# Reading a nanobody interface on a ClbS/DfsB family protein

The target is a four-helix bundle protein of the ClbS/DfsB family, from Bacilli; the sequence may be one domain of it. The binder is a nanobody, a single antibody domain that reaches its target mainly through three loops, CDR1, CDR2 and CDR3. Structures and verdicts alike are computed: whether a variant counts as better or worse is read from a predicted interface, never from a measurement.

Target sequence: MMRPQTRQDLLYAVRTEYDRFEALLAELPYEGKRTVLSTEGHGTNMRDVLARLAAWQKCYLDWTKANFADEQQGFFPKPFNWQTVPRFNRAVWEANQKTSFAAAKRAFETQHVMIVQQVEDMIKEQLFVPEFYPWTGKRPLADYTFQATVARYQWANRQLAKYEKATKQLQESR

Starting design: QVQLVESGGGLVQVGGSLRLSCVVSGSIDDFFSMGWYRQAPGKRREMVADIPMFSPIKYAGSVKGRFTISRDNAKKTSYLQMNNVKPEDTGVYYCRLIDFEEYWGQGTQVTVSS

Structure prediction before any mutation:
């Protein structure tokens, strides 16, 4: 696993994983988009995958917006933190049970564009110099960008493969 | 699938030392959090030490200065060095790992005797 070390490489990774996810999602048949798999102690469908992606993008966008405005905010909404990620993800799932697939997809796509634009508007020092911003701690901002985009999109691509497999098994069991 | 296996627990005298190990198996290269928790009889499981990805290493107040958490990425192993142990350190010690999901080991018993 390689961390991008330039703005160009970061943007390439973000766009590549996004485009891969969107292409695979578009190929997933309607039955696969509705399939529910048991995961993390509850049922999960593709709407739930999209809602989690959107929630992580929103954390990143809200966090950067607030701290650029000098408003001192943590990455996660209270009471969550990096030690309680599973609880945050569960709360996102609980909050989105009435969110439509289309609404979750739109939120994900809109926020992706916003993050790409933010990265394009930044210089190397803002993204890659550790401790350039005190609110990023000992990690550069780009590590958080990576976790909110590339790493989450890679996770989402692995989830999508499970839904593809489940869909093929249903179609073959006729 | 990720599995965590603790080792190194046992009987130790007051003021002594133990080193706990947690080996991670499976396909996982990075962690949001990797740490140690403990549970004394009749008490809730509590954080002992944690290495968060994006914040400083954290210790419970009761172990700060005595315990040290570390990790060896090549061996996929977390260590808890326990020095100057006290009777209140007795309990089952659990390794915990968070990447996008939460994983726990089965625990290892530490008993501090006088």
């Amino acid at each position: 696993m390689m961390r991008p070390q330039t703005r160009q490489d970061l943007l390439y990774a973000v766009r590549t994983e996004y485009d891969r996810f969107e292409a695979l999602l578009a190929e997933l048949p309607y039955e696969g988009k509705r399939t529910v798999l048991s995961t993390e102690g509850h049922g999960t469908n593709m709407r739930d995958v999209l809602a989690r992606l959107a929630a992580w993008q929103k954390c990143y966008l809200d966090w950067t917006k607030a701290n650029f405005a000098d408003e001192q905010q943590g990455f996660f909404p209270k009471p969550f933190n990096w030690q309680t990620v599973p609880r945050f993800n569960r709360a996102v799932w609980e909050a989105n049970q009435k969110t439509s697939f289309a609404a979750a997809k739109r939120a994900f796509e809109t926020q992706h564009v916003m993050i790409v634009q933010q990265v394009e508007d930044m210089i190397k020092e803002q993204l890659f110099v550790p401790e350039f911003y005190p609110w990023t701690g000992k990690r550069p901002l780009a590590d958080y960008t990576f976790q909110a985009t590339v790493a989450r999109y890679q996770w989402a691509n692995r989830q999508l493969a499970k839904y593809e497999k489940a869909t093929k098994q249903l179609q073959e069991s006729r | 699938q990720v599995q965590l296996v603790e080792s190194g627990g046992g009987l130790v005298q007051v003021g002594g030392s133990l080193r706990l190990s947690c080996v991670v198996s499976g396909s996982i290269d990075d962690f949001f959090s990797m740490g140690w928790y403990r549970q004394a009889p009749g008490k809730r499981r509590e954080m002992v030490a944690d290495i968060p990805m994006f914040s400083p290493i954290k210790y419970a107040g009761s172990v700060k200065g005595r315990f040290t958490i570390s990790r060896d990425n090549a061996k996929k192993t977390s260590y808890l060095q326990m020095n100057n142990v006290k009777p209140e350190d007795t309990g089952v010690y659990y390794c915990r790992l968070i990447d996008f999901e939460e994983y726990w080991g089965q625990g290892t018993q530490v008993t501090v005797s006088s």

Residues are numbered sequentially along each chain. The starting design sits across helices and loops rich in tryptophan and arginine. In CDR1, binder Asp30 forms a salt bridge with target Arg3, and binder Phe32 lies against target Trp56, Trp82, Val85, Gln147 and Arg152. In CDR2, binder Asp50 and Lys58 hydrogen-bond to target Gln83, while binder Phe54 nestles among target Trp82, Arg139, Asp143, Tyr144 and Gln147. In CDR3, binder Ile98 covers target Val85 and Pro86, and binder Phe100 meets target Arg52, Trp56, Arg152 and Trp155. One awkward spot is binder Glu101, which sits near target Glu40, acid beside acid.

This design is the first template. A variant predicted to bind better replaces it; otherwise the template stays.

## Round 1: F32Y/F54Y/F100W

How does the F32Y/F54Y/F100W variant stack up against the template on binding? Far behind it, by prediction, so the starting design remains the template. The mutations touch all three loops, and each swaps one aromatic side chain for another. In the template, the three phenylalanines cover target Trp56, Trp82, Tyr144 and Trp155, among others. In the variant, none of the replacements has a placement the model can trust. Two tyrosines add polarity and the tryptophan adds bulk, which may suit these sites poorly, but the round cannot say which mutation matters.

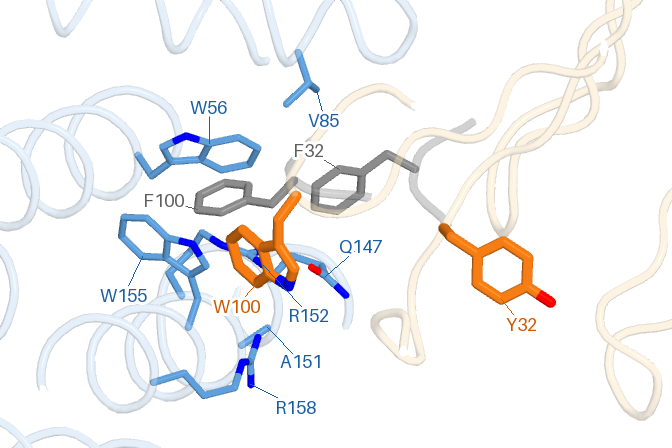
F32Y and F100W laid onto the earlier design's pose, with the old side chains gray, the new ones orange, and target residues including Trp56, Gln147, Arg152 and Trp155 blue. Each close-up shows one of several predicted models, with close polar atoms joined by dashes; a bond that most other predictions lack is treated as absent in the text.

## Round 2: F32N/S33L/F100Y

Is F32N/S33L/F100Y likely to be harmful to binding? Yes, the prediction is a large loss, and the template is unchanged. In CDR1, Phe32 gives way to a small polar asparagine, and neighboring Ser33, which has only slight contact with target Trp82, becomes a bulkier leucine. In CDR3, Phe100 becomes tyrosine. The model finds no dependable position for any of them. Asparagine probably covers target Trp56 and Val85 less well than phenylalanine does, though the three effects cannot be separated.

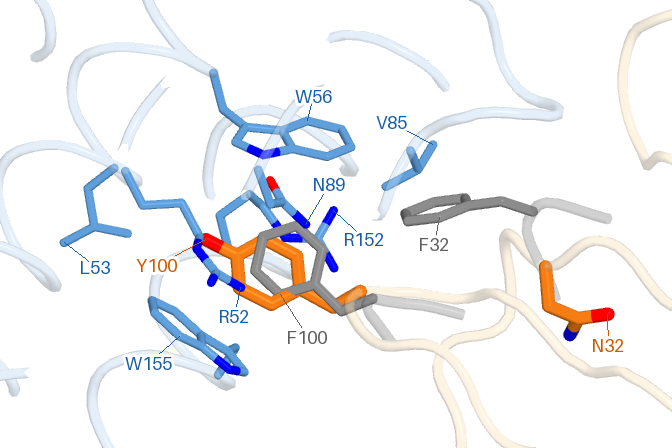
F32N and F100Y in close-up, with target residues including Trp56, Val85, Asn89, Arg152 and Trp155.

## Round 3: F54Y

Please excuse the basic question, but what does F54Y do to affinity for the target? It reduces it sharply, according to the prediction, and the template stays put. With only one mutation, this result belongs to CDR2 position 54 alone. Phe54 packs against target Trp82, Arg139, Asp143, Tyr144 and Gln147; with Tyr54 the model no longer settles on a reliable arrangement. The two side chains differ by one hydroxyl group, so the likely inference is that this enclosed site has no good place for it.

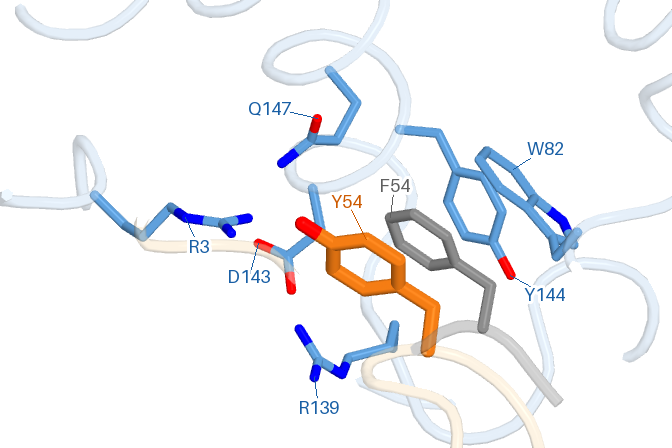
F54Y laid onto the earlier design's pose, with target Arg3, Trp82, Arg139, Asp143, Tyr144 and Gln147.

## Round 4: F32M/F54K/S55Y

Does F32M/F54K/S55Y compromise binding relative to the template? Yes, severely, in the computed ranking, and the starting design is kept. Methionine replaces Phe32 in CDR1. In CDR2, lysine replaces Phe54, and tyrosine replaces Ser55, which only grazes target Trp82 and Gln83. No trustworthy contacts can be read for the new residues. Lysine brings a positive charge close to target Arg139, a plausible source of trouble, but the other two mutations may contribute.

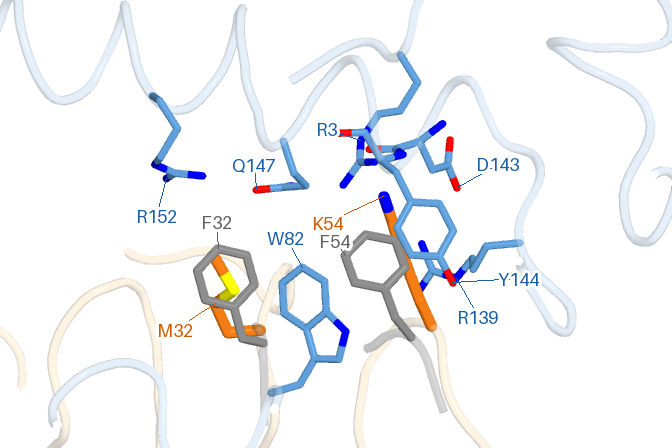
F32M and F54K laid onto the earlier design's pose, with target residues including Trp82, Arg139, Asp143, Gln147 and Arg152.

## Round 5: F32G/F54I/E102R

May I ask you to tell me whether the F32G/F54I/E102R variant binds the target less or more avidly than the template? Far less avidly, the model predicts, so the template holds. Glycine removes the whole Phe32 side chain from CDR1, isoleucine replaces the Phe54 ring in CDR2, and arginine replaces Glu102, which rests on target Pro86 in CDR3. The new interface cannot be modelled with confidence. Losing two aromatic rings at once probably costs packing, but the blame cannot be divided.

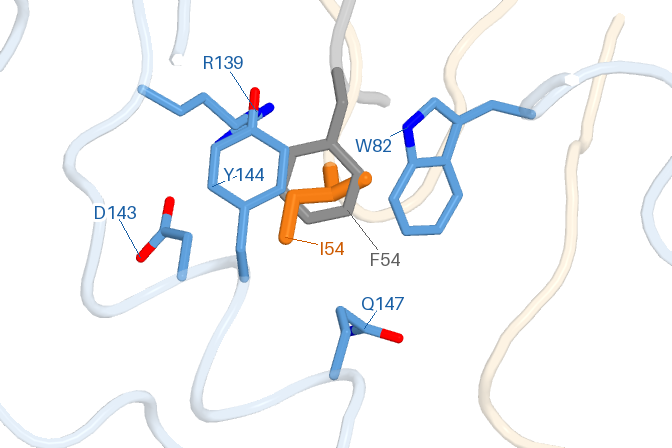
F54I in close-up, with target Trp82, Arg139, Asp143, Tyr144 and Gln147.

## Round 6: F32L

What happens to binding of the target when the binder carries F32L? It probably improves, by a plain margin, and F32L becomes the new template. Leu32, in CDR1, still packs against target Trp56, Val85 and Gln147, but gives up the contacts Phe32 made with Trp82 and Arg152. Leucine keeps the site greasy without an aromatic ring. Fewer contacts with a better prediction is a puzzle that the contacts themselves do not solve.

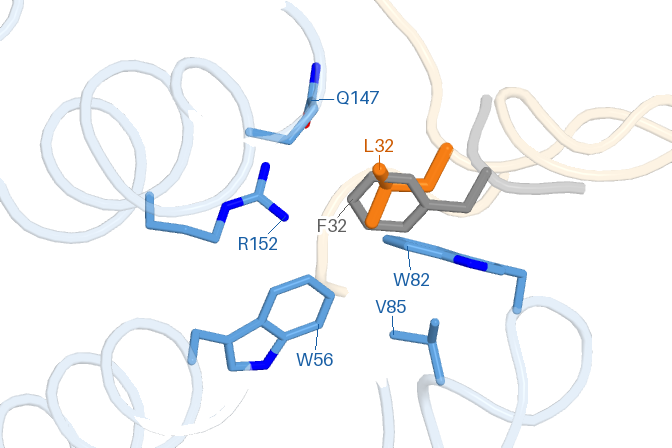
F32L in close-up, with target Trp56, Trp82, Val85, Gln147 and Arg152.

## Round 7: L32Y/S55G/F100H

How does the L32Y/S55G/F100H variant stack up against the template on binding? Behind it, the prediction says, by a plain margin, and the F32L design stays. Tyr32 in CDR1 and Gly55 in CDR2 hold no lasting contact with the target. His100 in CDR3 keeps the backbone hydrogen bond to target Asn89 and the packing on Arg152 and Trp155, and adds a hydrogen bond to Arg158, but loses Arg52 and Trp56. Elsewhere, binder Asp29 gains salt bridges with target Arg152 and Arg158, while Met53 stops packing on Arg139. The lost packing probably outweighs the new polar contacts.

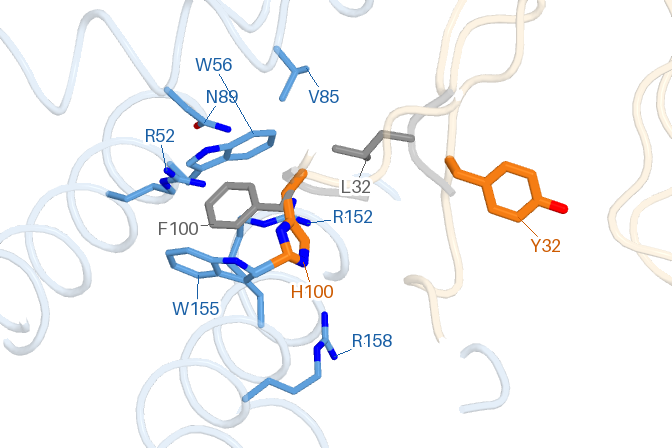
L32Y and F100H in close-up, with target residues including Trp56, Asn89, Arg152, Trp155 and Arg158.

## Round 8: F54I

Is F54I likely to be harmful to binding? Yes, greatly so by prediction, and the template does not move. This is again a single mutation in CDR2, now beside Leu32. Phe54 sits against target Trp82, Arg139, Asp143, Tyr144 and Gln147, whereas Ile54 leaves the model without a convincing interface. Isoleucine is greasy but has no aromatic ring, so greasiness alone appears not to be enough here.

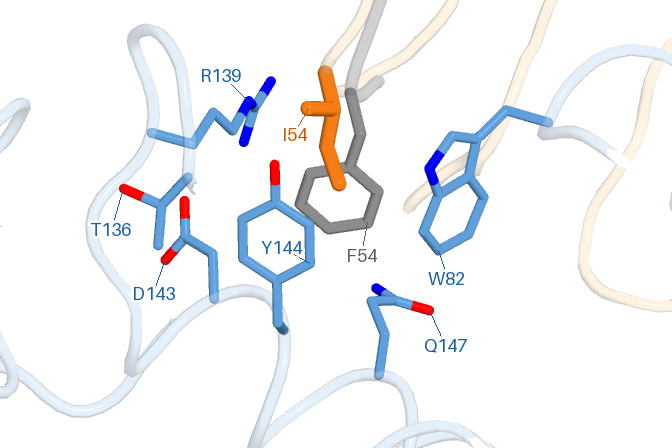
F54I laid onto the earlier design's pose, with target Trp82, Thr136, Arg139, Asp143, Tyr144 and Gln147.

## Round 9: S27Q/L32F/D50N

Please excuse the basic question, but what does S27Q/L32F/D50N do to affinity for the target? It lowers it a great deal, in the model's estimate, and the template carries on. L32F restores the original CDR1 residue. S27Q, also in CDR1, changes a residue with no lasting target contact, and D50N removes a negative charge in CDR2 that only lightly meets target Gln83 in this template. None of the new side chains is placed reliably. Undoing F32L should cost something, but these contacts do not explain so large a drop.

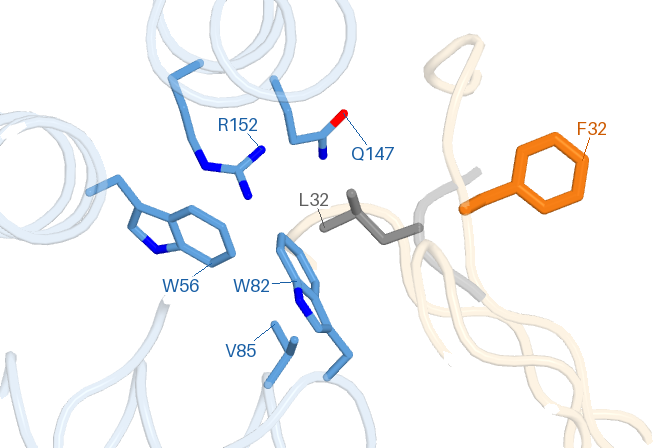
L32F in close-up, with target Trp56, Trp82, Val85, Gln147 and Arg152.

## Round 10: S55N/F100P/E101R

Does S55N/F100P/E101R compromise binding relative to the template? Yes, heavily, as predicted, so the F32L design remains. S55N is in CDR2, at a residue that hardly meets target Trp82 and Gln83. In CDR3, proline replaces Phe100, and E101R reverses the charge facing target Glu40. That looks attractive on paper, but Glu101 also packs on and hydrogen-bonds to target Trp155, and the model cannot place Arg101 securely. Rigid proline may disturb the loop; the round does not isolate it.

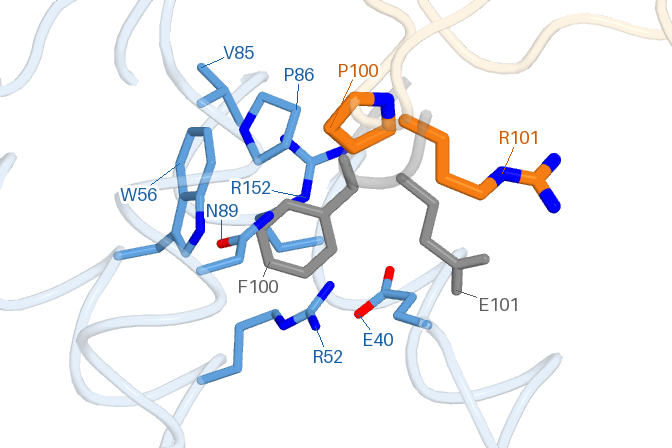
F100P and E101R in close-up, with target residues including Glu40, Trp56, Asn89 and Arg152.

## Round 11: P52F/M53F/F54L

May I ask you to tell me whether the P52F/M53F/F54L variant binds the target less or more avidly than the template? Much less avidly, on the computed evidence, and the template is retained. All three mutations fall in CDR2. Pro52 packs on target Gln83, Met53 on Arg139 and Gln147, and Phe54 on the Trp82 and Tyr144 site. Afterwards, no contact from this stretch can be trusted. F54L removes an aromatic ring, which may hurt, but its neighbors change too.

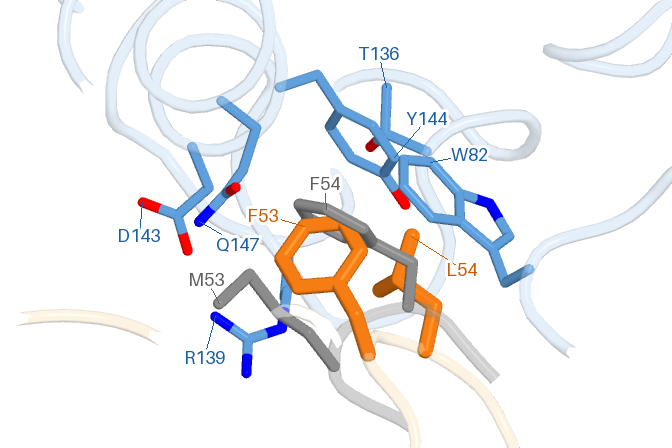
M53F and F54L in close-up, with target residues including Trp82, Arg139, Asp143, Tyr144 and Gln147.

## Round 12: M53F/F54L/D99S

What happens to binding of the target when the binder carries M53F/F54L/D99S? It probably deteriorates badly, and the template is still the F32L design. The CDR2 pair M53F/F54L appears again, now joined by D99S in CDR3. Asp99 forms salt bridges with target Arg152 and Arg158, which uncharged serine cannot replace. That loss is a reasonable suspect alongside the missing Phe54 ring, but with no settled interface to inspect, their shares remain unknown.

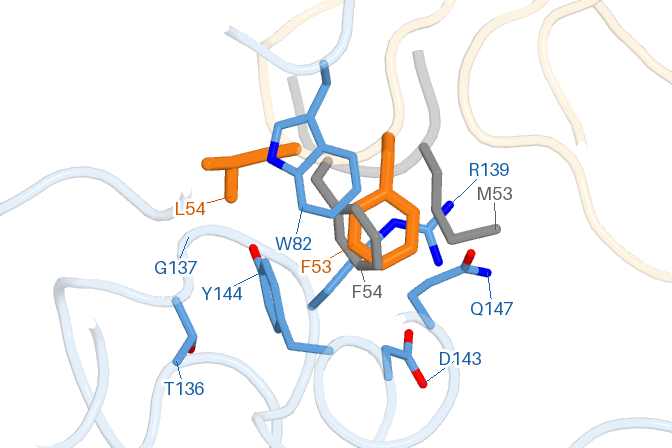
M53F and F54L in close-up, with target residues including Trp82, Gly137, Arg139, Asp143 and Tyr144.

## Round 13: D29M/E101N/E102L

How does the D29M/E101N/E102L variant stack up against the template on binding? A long way behind, by prediction, and nothing is carried forward. Three acidic residues disappear: Asp29 in CDR1, which just reaches target Met1, and Glu101 and Glu102 in CDR3, which meet Trp155 and Pro86. The replacements have no dependable pose. Losing negative charge near an arginine-rich surface may hurt, although E101N also eases the repulsion with target Glu40.

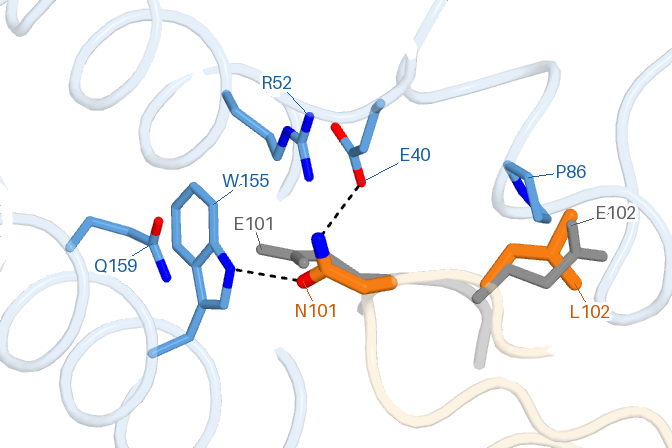
E101N and E102L in close-up, with target Glu40, Arg52, Pro86, Trp155 and Gln159.

## Round 14: M53E/F100G/E101I

Is M53E/F100G/E101I likely to be harmful to binding? No, likely neutral: the predictions are about equal, so the template stays. In CDR2, Glu53 forms salt bridges with target Arg3 and Arg139 and a hydrogen bond to Gln147, but sits near acidic Asp143. In CDR3, Gly100 loses all of the phenylalanine's packing and keeps backbone hydrogen bonds to target Arg52 and Asn89. Ile101 packs on Glu40 without a like charge, but gives up Trp155. Binder Asp30 also gains packing on target Phe146. Gains and losses plausibly cancel.

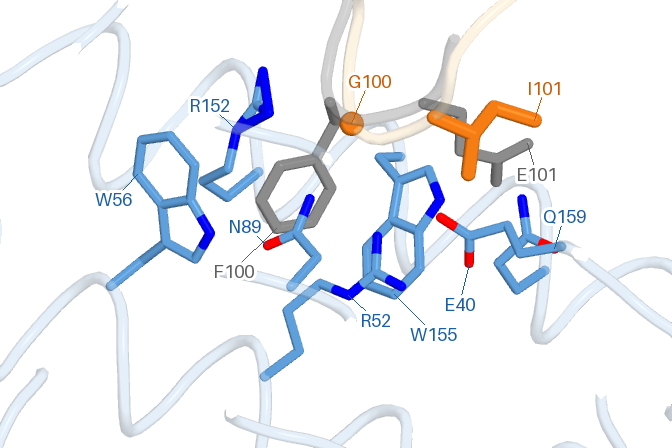
F100G and E101I in close-up, with target residues including Glu40, Arg52, Asn89, Arg152 and Trp155.

## Round 15: P52I/M53Y/F100D

Please excuse the basic question, but what does P52I/M53Y/F100D do to affinity for the target? It raises it by a large margin, the model predicts, and this variant becomes the template. In CDR2, Ile52 still packs on target Gln83. Tyr53 keeps the backbone hydrogen bond to Arg139, packs on Arg3, Arg139 and Asp143, and hydrogen-bonds to Asp143. In CDR3, Asp100 trades much of the phenylalanine's packing for a salt bridge with Arg152, while still touching Trp155. An acid facing arginine is a likely benefit, though the three mutations share the credit.

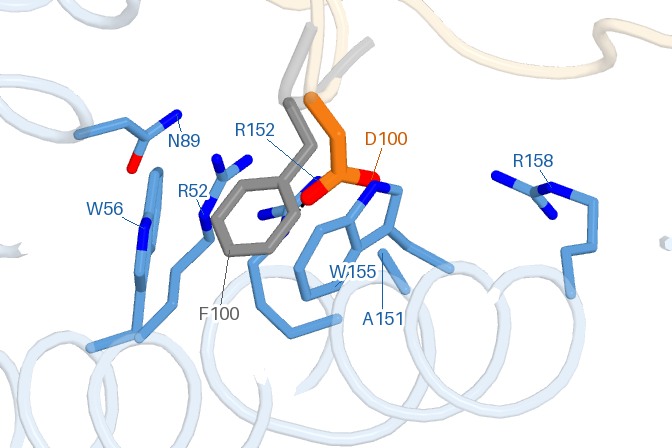
F100D in close-up, with target residues including Arg52, Asn89, Arg152, Trp155 and Arg158.

## Round 16: F31I/L32Y/S55E

Does F31I/L32Y/S55E compromise binding relative to the template? No, it is predicted to be a plain improvement, and it takes over as the template. In CDR1, residue 31 has no lasting contact before or after. Leu32 packs on target Trp82, Val85 and Gln147; Tyr32 keeps these, adds Trp56, and hydrogen-bonds to Gln147 and Arg152. In CDR2, Glu55 packs on Trp82, and its backbone hydrogen-bonds to Lys138. Binder Asp29 gains a salt bridge with target Arg158, while a few contacts from Tyr53, Lys58 and Asp100 fall away. Tyrosine's mix of ring and polar group probably suits this site, but the gain belongs to the set.

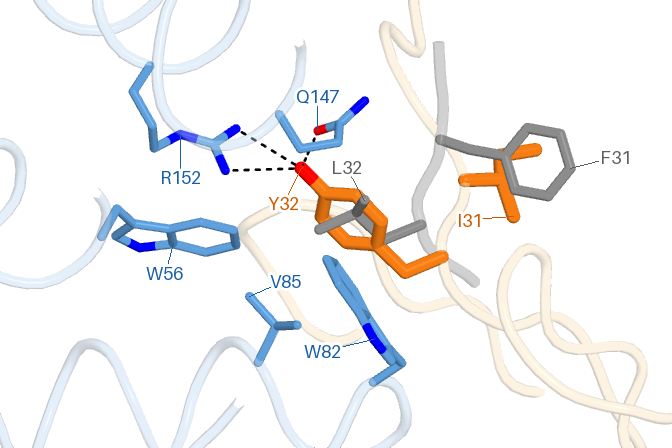
F31I and L32Y in close-up, with target Trp56, Trp82, Val85, Gln147 and Arg152.

## What this target wants from a binder

The round 16 variant is the overall best, predicted to bind far better than the starting design. It differs from that design by F31I, F32Y, P52I, M53Y, S55E and F100D.

Final design: QVQLVESGGGLVQVGGSLRLSCVVSGSIDDIYSMGWYRQAPGKRREMVADIIYFEPIKYAGSVKGRFTISRDNAKKTSYLQMNNVKPEDTGVYYCRLIDDEEYWGQGTQVTVSS

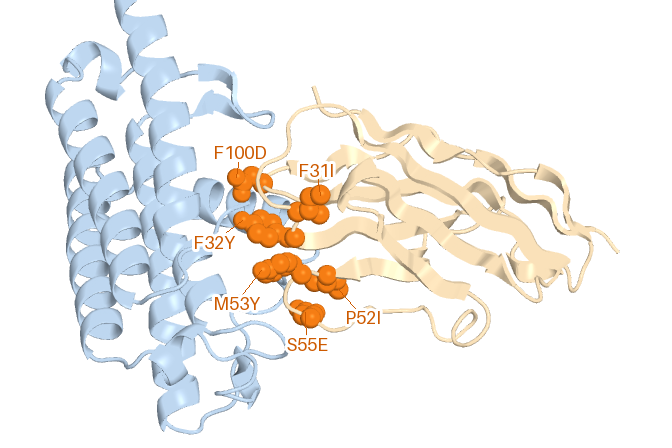
The whole final complex, with the target pale blue, the binder pale orange, and the side chains that differ from the start shown as orange spheres.

The clearest lesson is at binder position 54. The predictions favor phenylalanine, set among target Trp82, Arg139, Asp143, Tyr144 and Gln147. Tyrosine and isoleucine each fail there as single mutations, and lysine and leucine appear only in losing combinations. Avoid changing it.

Position 32 faces target Trp56, Trp82, Val85 and Gln147. Leucine beats phenylalanine there on its own. Tyrosine belongs to the best design but also to weaker ones, so its value seems to depend on its surroundings. Asparagine, methionine and glycine appear only in losing sets.

Near target Arg152 and Arg158, the predictions favor acids. Asp100 and Asp29 both form salt bridges there in the final design. Bulky aromatics at position 100 are not required, and proline there is a risk, although no mutation at that position was tried alone.

At position 53, tyrosine suits the mixed charge of target Arg139 and Asp143, at least alongside its partners; phenylalanine appears only in losing sets. Around target Gln83, keep the polar contacts from Asp50, Lys58 and Arg96, with Ile52 packing beside them. Ile98 supplies a greasy contact to target Val85 and Pro86. Of these, only positions 50 and 52 were varied, never alone.

Finally, Glu101 still sits near target Glu40 in the best design. Replacing it with arginine or asparagine accompanies large predicted losses, and isoleucine a level result, always with other mutations. An apparent charge clash is therefore not, by itself, a safe reason to change a residue.